# Reading a nanobody interface on an AraC family protein

The surface under this nanobody is a run of short helices and a connecting loop, where exposed leucines lie among charged and polar side chains. It belongs to AraC family regulatory helix-turn-helix protein 38, from an unclassified Pseudomonas, and the sequence used may be just one domain of that protein. Every structure and binding effect described here is computed, and none is measured.

Target: MKLLFDELDLAPLHAMQLPEPNHPRLVQACRLLIESPHLELLKCALLLAVNPKTLRRWFIDDTGMTFGKWRRQAGLQLALEYLARGDSVLDVALATGYANHSAFSAMFCTRLCVSPLEFVMARRR

Starting nanobody: QVQLQESGGGLVQAGGSLRLSCAVSGISISRAIMYWYRQAPGKQRELVAIIASDGLTGYADSAKGRFTISRDNTKNTVYLQMDNLKPEDTAVYYCNALRAFPEYWGQGTQVTVSS

Here is the predicted structure of the unmutated complex.
């Protein structure tokens, strides 16, 4: 568990290295996604006044990562931060765009191979 | 307790204008993305306009060029100026506030556009 958390340390997780965009509109898109990690591509495209297909292509070309994958990783970073500060799993799920505890926990387990509860308990040790 | 209260709806002739307001209490909107949605009878709720915390705006195709979303963070209020209204704009209009914590919705204001 400690070795896993060392690999998932927040420094290596902003190092999971949400690839930093160079394009000014993508910088803005990424900032919006950090502020609102459930913001859908269409809504983001509307805010940036670009075609959704163009935004999707720009995301891949500039960051090497799809919009959806980038958003999920940003949401995971926020989730880890909120869990570490003691927020409830339900509150974190809702804040990061999941309808309920179960949906969030399934995503969390899929990505990190531990449950949110296991993550919180390991950090308190 | 967080509350959103829409106002400014009503009956208007086609070609007319209305300005909707959404007053928010219980949270500051300064860091929130604010939305206007509408729902006509028998239809799914649809996004009309969106405004980011830094003032960046976006519009659905049906609203472009006719509707303007704005915000006044000092009054904790968001607005939807609707010009050149058409009968198909008839709907209940809802504002929505979104942050890192749970979504908040208002109760809606009816807009009716007559021929």
């Amino acid at each position: 568990m400690k070795l896993l958390f060392d690999e998932l340390d927040l420094a290596p997780l902003h190092a999971m290295q949400l690839p930093e965009p160079n394009h000014p509109r993508l910088v803005q898109a990424c900032r919006l996604l950090i502020e609102s990690p459930h913001l859908e591509l269409l809504k983001c495209a509307l805010l940036l006044a670009v075609n959704p297909k163009t935004l999707r292509r720009w995301f891949i070309d500039d960051t090497g990562m799809t919009f959806g994958k980038w958003r999920r990783q940003a949401g995971l970073q926020l989730a880890l931060e909120y869990l570490a500060r003691g927020d409830s799993v339900l509150d974190v799920a809702l804040a990061t765009g999941y309808a309920n505890h179960s949906a969030f926990s399934a995503m969390f387990c899929t990505r990190l191979c531990v449950s949110p509860l296991e993550f919180v308990m390991a950090r308190r040790r | 307790q967080v509350q959103l209260q829409e106002s400014g709806g009503g009956l208007v002739q086609a070609g007319g204008s209305l300005r909707l307001s959404c007053a928010v209490s219980g949270i500051s909107i300064s860091r929130a993305i604010m939305y206007w949605y509408r729902q006509a009878p028998g239809k799914q709720r649809e996004l009309v306009a969106i405004i980011a915390s830094d003032g960046l705006t976006g519009y659905a195709d049906s609203a472009k060029g006719r509707f303007t979303i704005s915000r006044d963070n000092t009054k904790n209020t968001v607005y939807l100026q609707m010009d050149n209204l058409k009968p198909e704009d008839t709907a209940v209009y809802y504002c929505n506030a979104l942050r890192a914590f749970p979504e908040y919705w208002g109760q809606g204001t009816q807009v009716t556009v007559s021929s």

Residues are numbered sequentially along each chain, without an antibody numbering scheme. At the start, the nanobody's Ile33, Ile50, Ala52 and Leu56 cover the target's Leu39, Lys43 and Leu47, while its framework Leu47 meets target Leu46 and its Leu98 meets target His38. Nanobody Tyr35 rests against target Lys43, which hydrogen-bonds to nanobody Tyr37. From CDR2, Ser53 hydrogen-bonds to target Glu35 and Asp54 forms a salt bridge with target Arg31.

A script chooses the substitutions, all in the nanobody. Each mutant is built on and compared with the working design, the best one so far.

## 1. I51L and S53Y

With I51L and S53Y in CDR2, the mutant ranks worse. Ile51 only grazes target Leu47, but Ser53 supplies the hydrogen bond to target Glu35, and tyrosine would carry its hydroxyl much farther out. The mutant has no reliable predicted pose, so its new contacts are unknown.

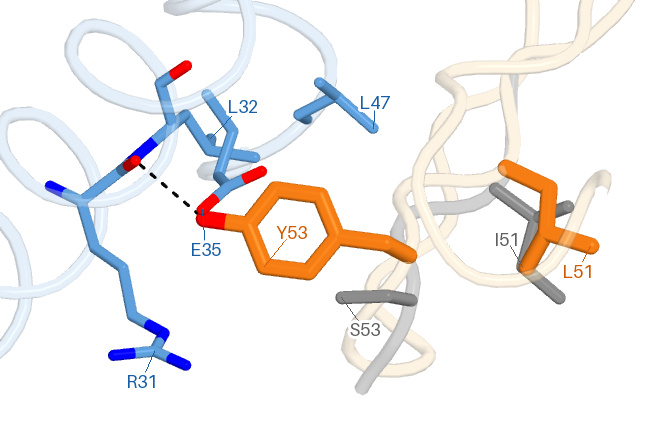
S53Y and I51L near target Arg31, Leu32, Glu35 and Leu47, with old side chains in gray, new ones in orange and target residues in blue. Here and below, any dashes link polar atoms that lie close in one sampled model; only those that persist from model to model count as bonds in the text.

## 2. G58K

G58K ranks worse. Gly58, in CDR2, sits at the edge of the target's Leu46 and Leu47. The mutant cannot be placed with confidence, but a long, charged side chain is plausibly a poor neighbor for those leucines.

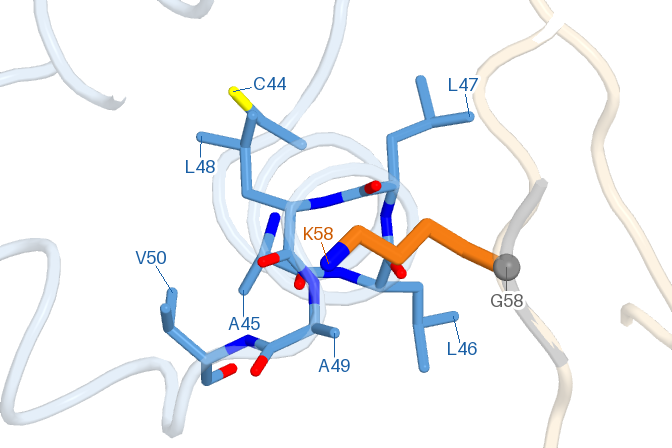
G58K laid onto the earlier pose, beside target Leu46, Leu47 and Leu48.

## 3. I50V, A100T and F101I

Combining I50V, A100T and F101I gives a mutant that ranks worse. Valine shortens the CDR2 side chain lying against target Lys43 and Leu47. In CDR3, Ala100 brushes target Leu94, Ala95 and Thr96, and Phe101 has no steady partner. No dependable pose emerges to show which change matters.

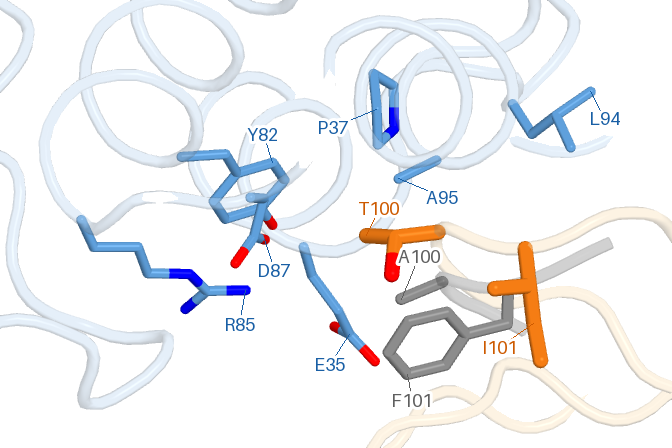
F101I and A100T with target Glu35, Pro37, Tyr82, Leu94 and Ala95.

## 4. I33L, I50N and S53P

The mutant carrying I33L, I50N and S53P ranks worse, and its placement is uncertain. Leucine reshapes the CDR1 side chain touching target Leu39, asparagine puts an amide beside target Leu47, and proline removes the hydroxyl that bonds to target Glu35. Any of these could contribute.

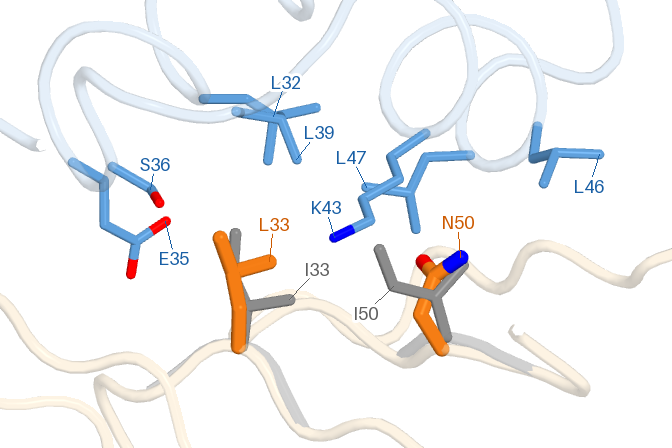
I50N and I33L laid onto the earlier pose, near target Leu39, Lys43 and Leu47.

## 5. M34I

On its own, M34I ranks worse and yields no trustworthy pose. Met34 makes no lasting contact with the target, so contacts do not explain the result. This CDR1 position usually points into the nanobody's core, where a branched replacement might disturb the loop.

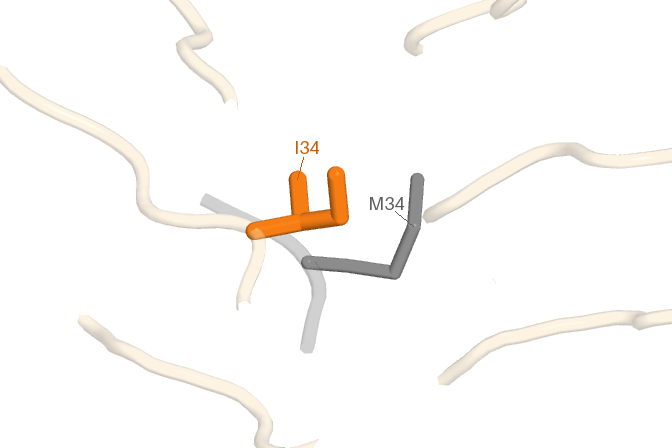
M34I, with no target residue close enough to be drawn.

## 6. G58L and F101N

G58L with F101N ranks worse, without a convincing pose. As with lysine, position 58 gains bulk beside target Leu46 and Leu47, so crowding is a possibility. The polar replacement of Phe101, which had no regular contact, could also play a part.

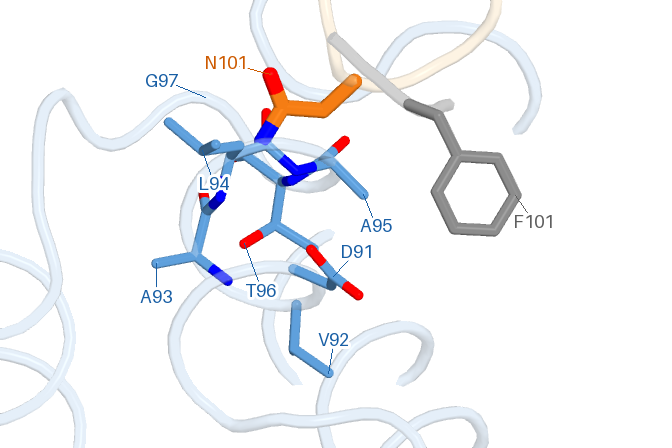
F101N laid onto the earlier pose, next to the target stretch from Asp91 to Gly97.

## 7. I50M, S53K and L56M

Changing CDR2 with I50M, S53K and L56M produces a mutant that ranks worse. Flexible methionines replace branched side chains resting on target Leu47. Lysine could in principle pair with target Glu35, but the pose is too uncertain to show any such bridge.

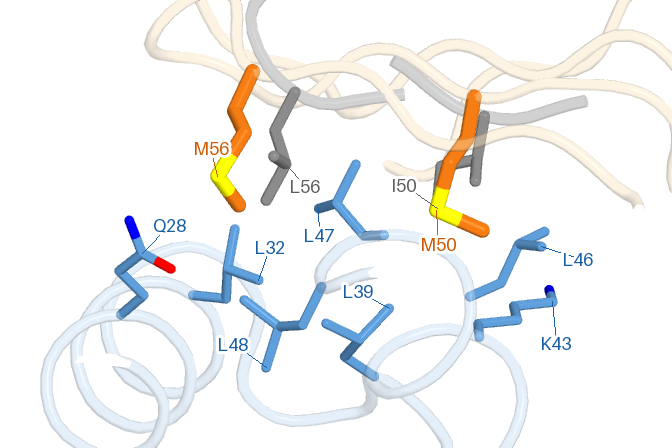
I50M and L56M near target Leu39, Lys43, Leu46 and Leu47.

## 8. S53Y and A100I

Paired with A100I, S53Y ranks worse. The serine that bonds to target Glu35 is gone, and position 100 grows larger near target Leu94 and Ala95. The prediction does not settle on a pose, and the two effects cannot be separated.

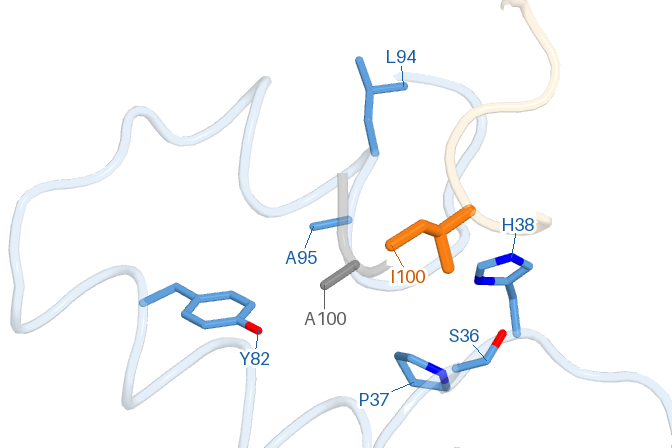
A100I laid onto the earlier pose, among target Ser36, Pro37, His38, Tyr82, Leu94 and Ala95.

## 9. S53N

The single substitution S53N ranks worse, again with no secure pose. Asparagine can donate hydrogen bonds, so polarity alone seems insufficient here. The approach to target Glu35 may depend on serine's short reach.

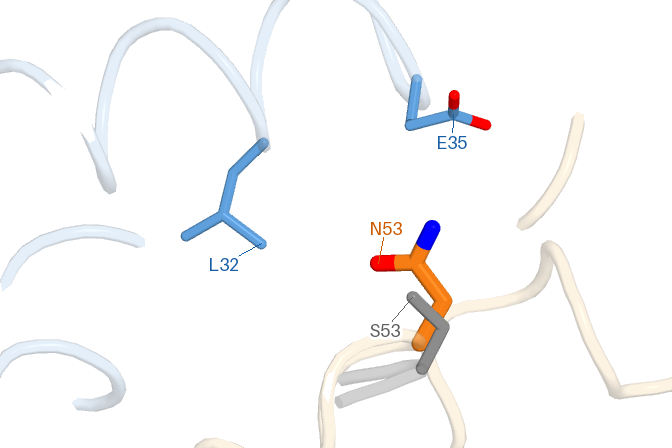
S53N beside target Leu32 and Glu35.

## 10. I51L, S53G and P102L

Together, I51L, S53G and P102L rank worse, and the pose is unresolved. Glycine cannot make serine's side-chain bond to target Glu35, while Ile51 and the CDR3 residue Pro102 had little or no contact to lose. Every replacement of Ser53 has fared poorly, though only asparagine was tested alone. The starting sequence remains the working design.

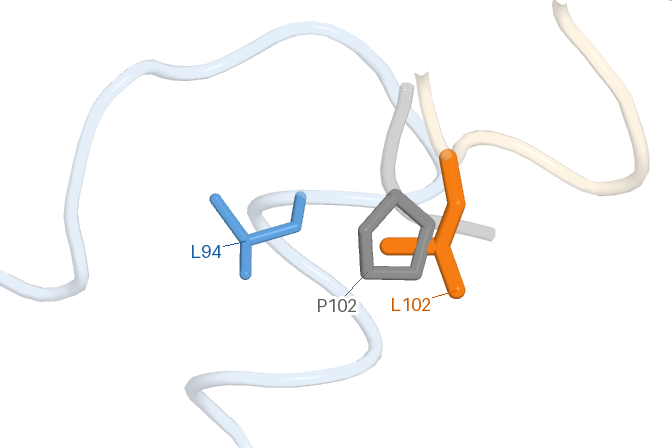
P102L laid onto the earlier pose, near target Leu94.

## 11. I33F

I33F ranks far better. Where isoleucine lay against target Leu39, phenylalanine also reaches target Leu32, Glu35, Ser36 and Leu47. The backbone of nanobody Arg99 gains a hydrogen bond to target Ser36 as well.

The broad, flat ring probably fills a hydrophobic hollow that isoleucine only partly covered. As the sole substitution, it earns the credit, and this mutant becomes the working design.

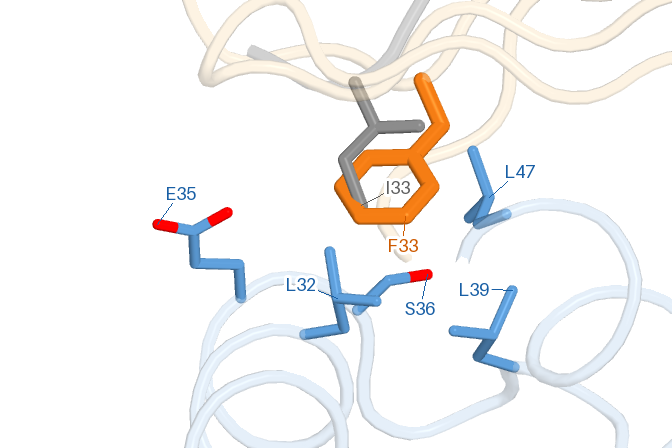
I33F among target Leu32, Glu35, Ser36, Leu39 and Leu47.

## 12. Y35Q, F101L and P102Y

Adding Y35Q, F101L and P102Y gives a mutant that ranks better, and the pose shifts. Gln35 keeps tyrosine's contact with target Lys43 and adds a hydrogen bond to it.

In the working design, Phe101 has come to lie against target His38, Leu94, Gly97, Tyr98 and Ala99. Leu101 instead nestles among target Leu78, Ala79, Tyr82, Val92, Ala95 and Thr96, with its backbone bonded to target His38. Tyr102, replacing a proline with no steady contact, lies along target Tyr82, Asp91 and Ala95 and hydrogen-bonds to target Asp87. An aliphatic side chain in a greasy pocket and a polar-tipped ring at its rim make chemical sense.

Nanobody Leu98 now meets target His38, and Ala100's backbone bonds to target Glu35 and Ser36. Meanwhile, nanobody Arg99 loses its bond to Ser36, and Ile50 and Leu56 ease away from target Leu46 and Leu47, respectively. All three substitutions carry forward, their individual shares unknown.

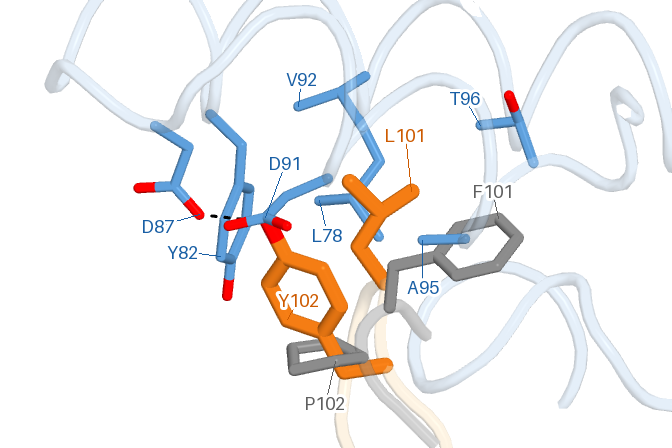
F101L and P102Y with the old binder laid onto the new pose, near target Leu78, Tyr82, Asp87, Val92 and Ala95.

## 13. L56K and G58A

L56K with G58A ranks about the same. Leu56 is by now peripheral, and lysine likewise just skims target Leu47. Alanine's methyl firms up the contact with target Leu46, to no net benefit. This edge appears to tolerate a small addition at position 58, at least in this setting. Neither substitution is kept.

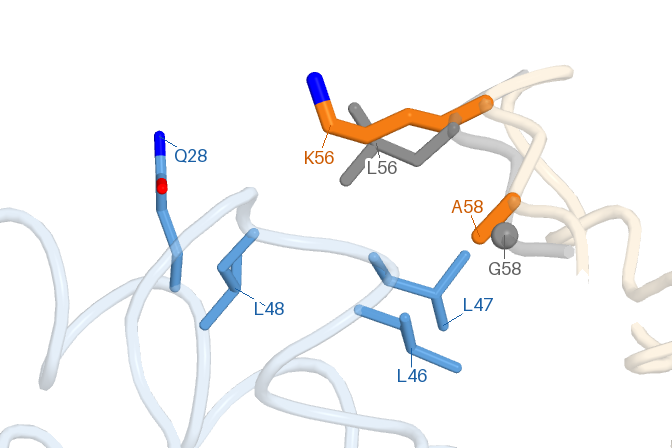
G58A and L56K near target Gln28, Leu46, Leu47 and Leu48.

## 14. A52G, T57V and L98F

With A52G, T57V and L98F, the mutant ranks far worse. Glycine gives up most of Ala52's contact with target Leu47, although nanobody Leu56 moves back against that residue. Val57 remains as marginal as threonine was. Phe98 keeps target His38 but trades Leu39 for Ser36.

Poorer cover of the two target leucines is a plausible cause, though no substitution is isolated. The working design stays as it was.

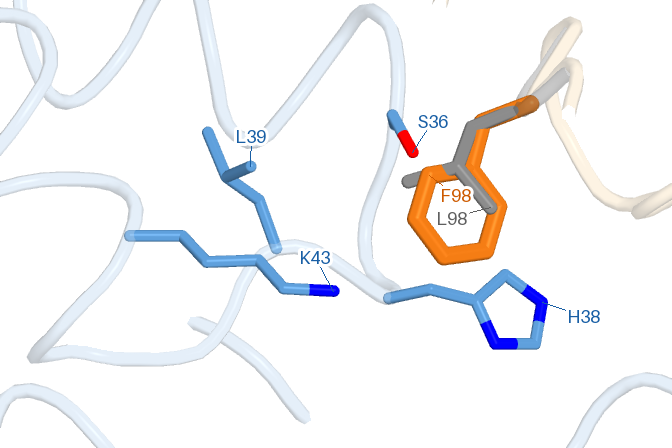
L98F beside target Ser36, His38, Leu39 and Lys43.

## 15. F33I, L101F and Y102P

Restoring three starting residues through F33I, L101F and Y102P ranks worse. Ile33 holds only target Ser36 and Leu39, Phe101 leaves the pocket and merely grazes target Leu94, and Pro102 has no stable partner. Nanobody Leu98 loses target His38, and Ala100 loses its bond to target Ser36. Framework Leu47 slips off target Lys43, while nanobody Ile50 regains target Leu46.

Gln35 is still present, so it does not sustain the earlier gains alone. The reversions are discarded.

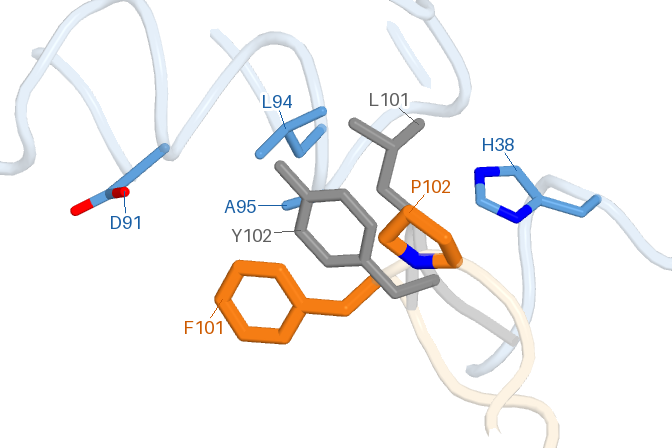
L101F and Y102P with the old binder laid onto the new pose, near target His38, Asp91, Leu94 and Ala95.

## 16. R31N and A100G

The pair R31N and A100G ranks better and becomes the working design. In CDR1, the nanobody's Arg31 had a salt bridge with target Glu35, which asparagine only brushes. Gly100 keeps the backbone bond to target Ser36 but loses alanine's bond to Glu35 and its contact with target Tyr82. Nanobody Leu101 gains a backbone bond to Tyr82 while drawing away from target Val92 and Ala95.

The contacts alone do not explain the gain. Glycine may let CDR3 settle more comfortably, which would fit the poorer showing of mutants with threonine or isoleucine here, but none of these was tested alone.

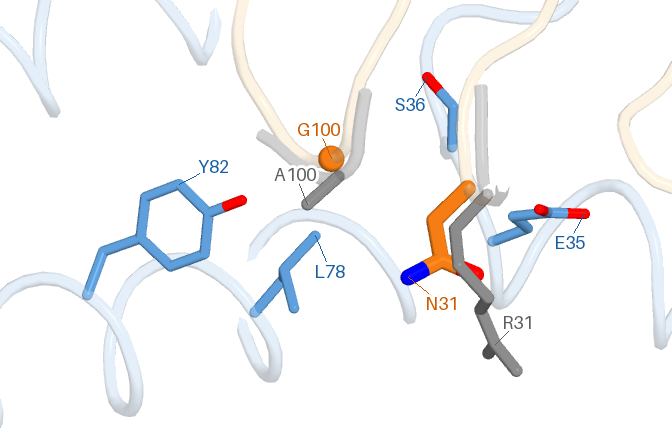
A100G and R31N with target Glu35, Ser36, Leu78 and Tyr82.

## The final design

The best design carries R31N, I33F, Y35Q, A100G, F101L and P102Y. It ranks far better than the start and has a confidently predicted interface, though whether it really binds is unknown.

Final nanobody: QVQLQESGGGLVQAGGSLRLSCAVSGISISNAFMQWYRQAPGKQRELVAIIASDGLTGYADSAKGRFTISRDNTKNTVYLQMDNLKPEDTAVYYCNALRGLYEYWGQGTQVTVSS

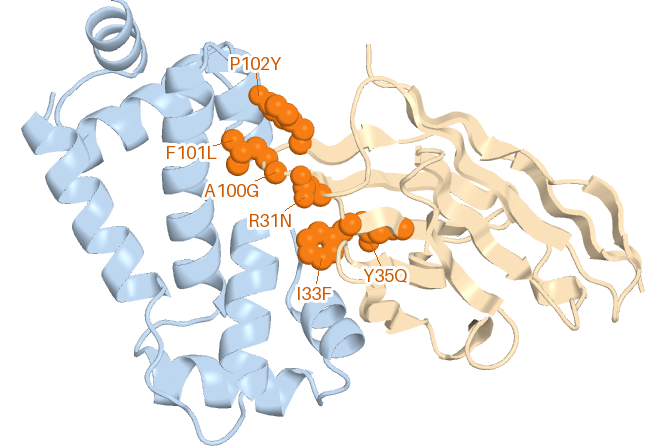
The whole final complex, with the target in pale blue, the nanobody in pale orange and side chains that differ from the start as orange spheres.

## What this target wants from a binder

The predictions favor covering two neighboring hydrophobic patches. The first, around target Leu32, Leu39 and Leu47, takes an aromatic ring at nanobody position 33, the clearest single gain, flanked by aliphatic Ile50 and Leu98. The second, around target Leu78, Ala79 and Tyr82, takes leucine at nanobody position 101, with Tyr102 reaching target Asp87 at the rim. Those two residues are supported as part of a group.

The favored polar contacts come from uncharged groups: nanobody Ser53 to target Glu35, nanobody Gln35 and Tyr37 to target Lys43, and the CDR3 backbone to target Ser36, His38 and Tyr82. The salt bridge from nanobody position 31 appears dispensable.

On the nanobody, the predictions argue against replacing Ser53, putting isoleucine at 34 or placing a large side chain at 58, all tested on the starting sequence. More tentatively, they favor keeping position 100 small and leaving Ala52 and Leu98 in place against the target's leucines.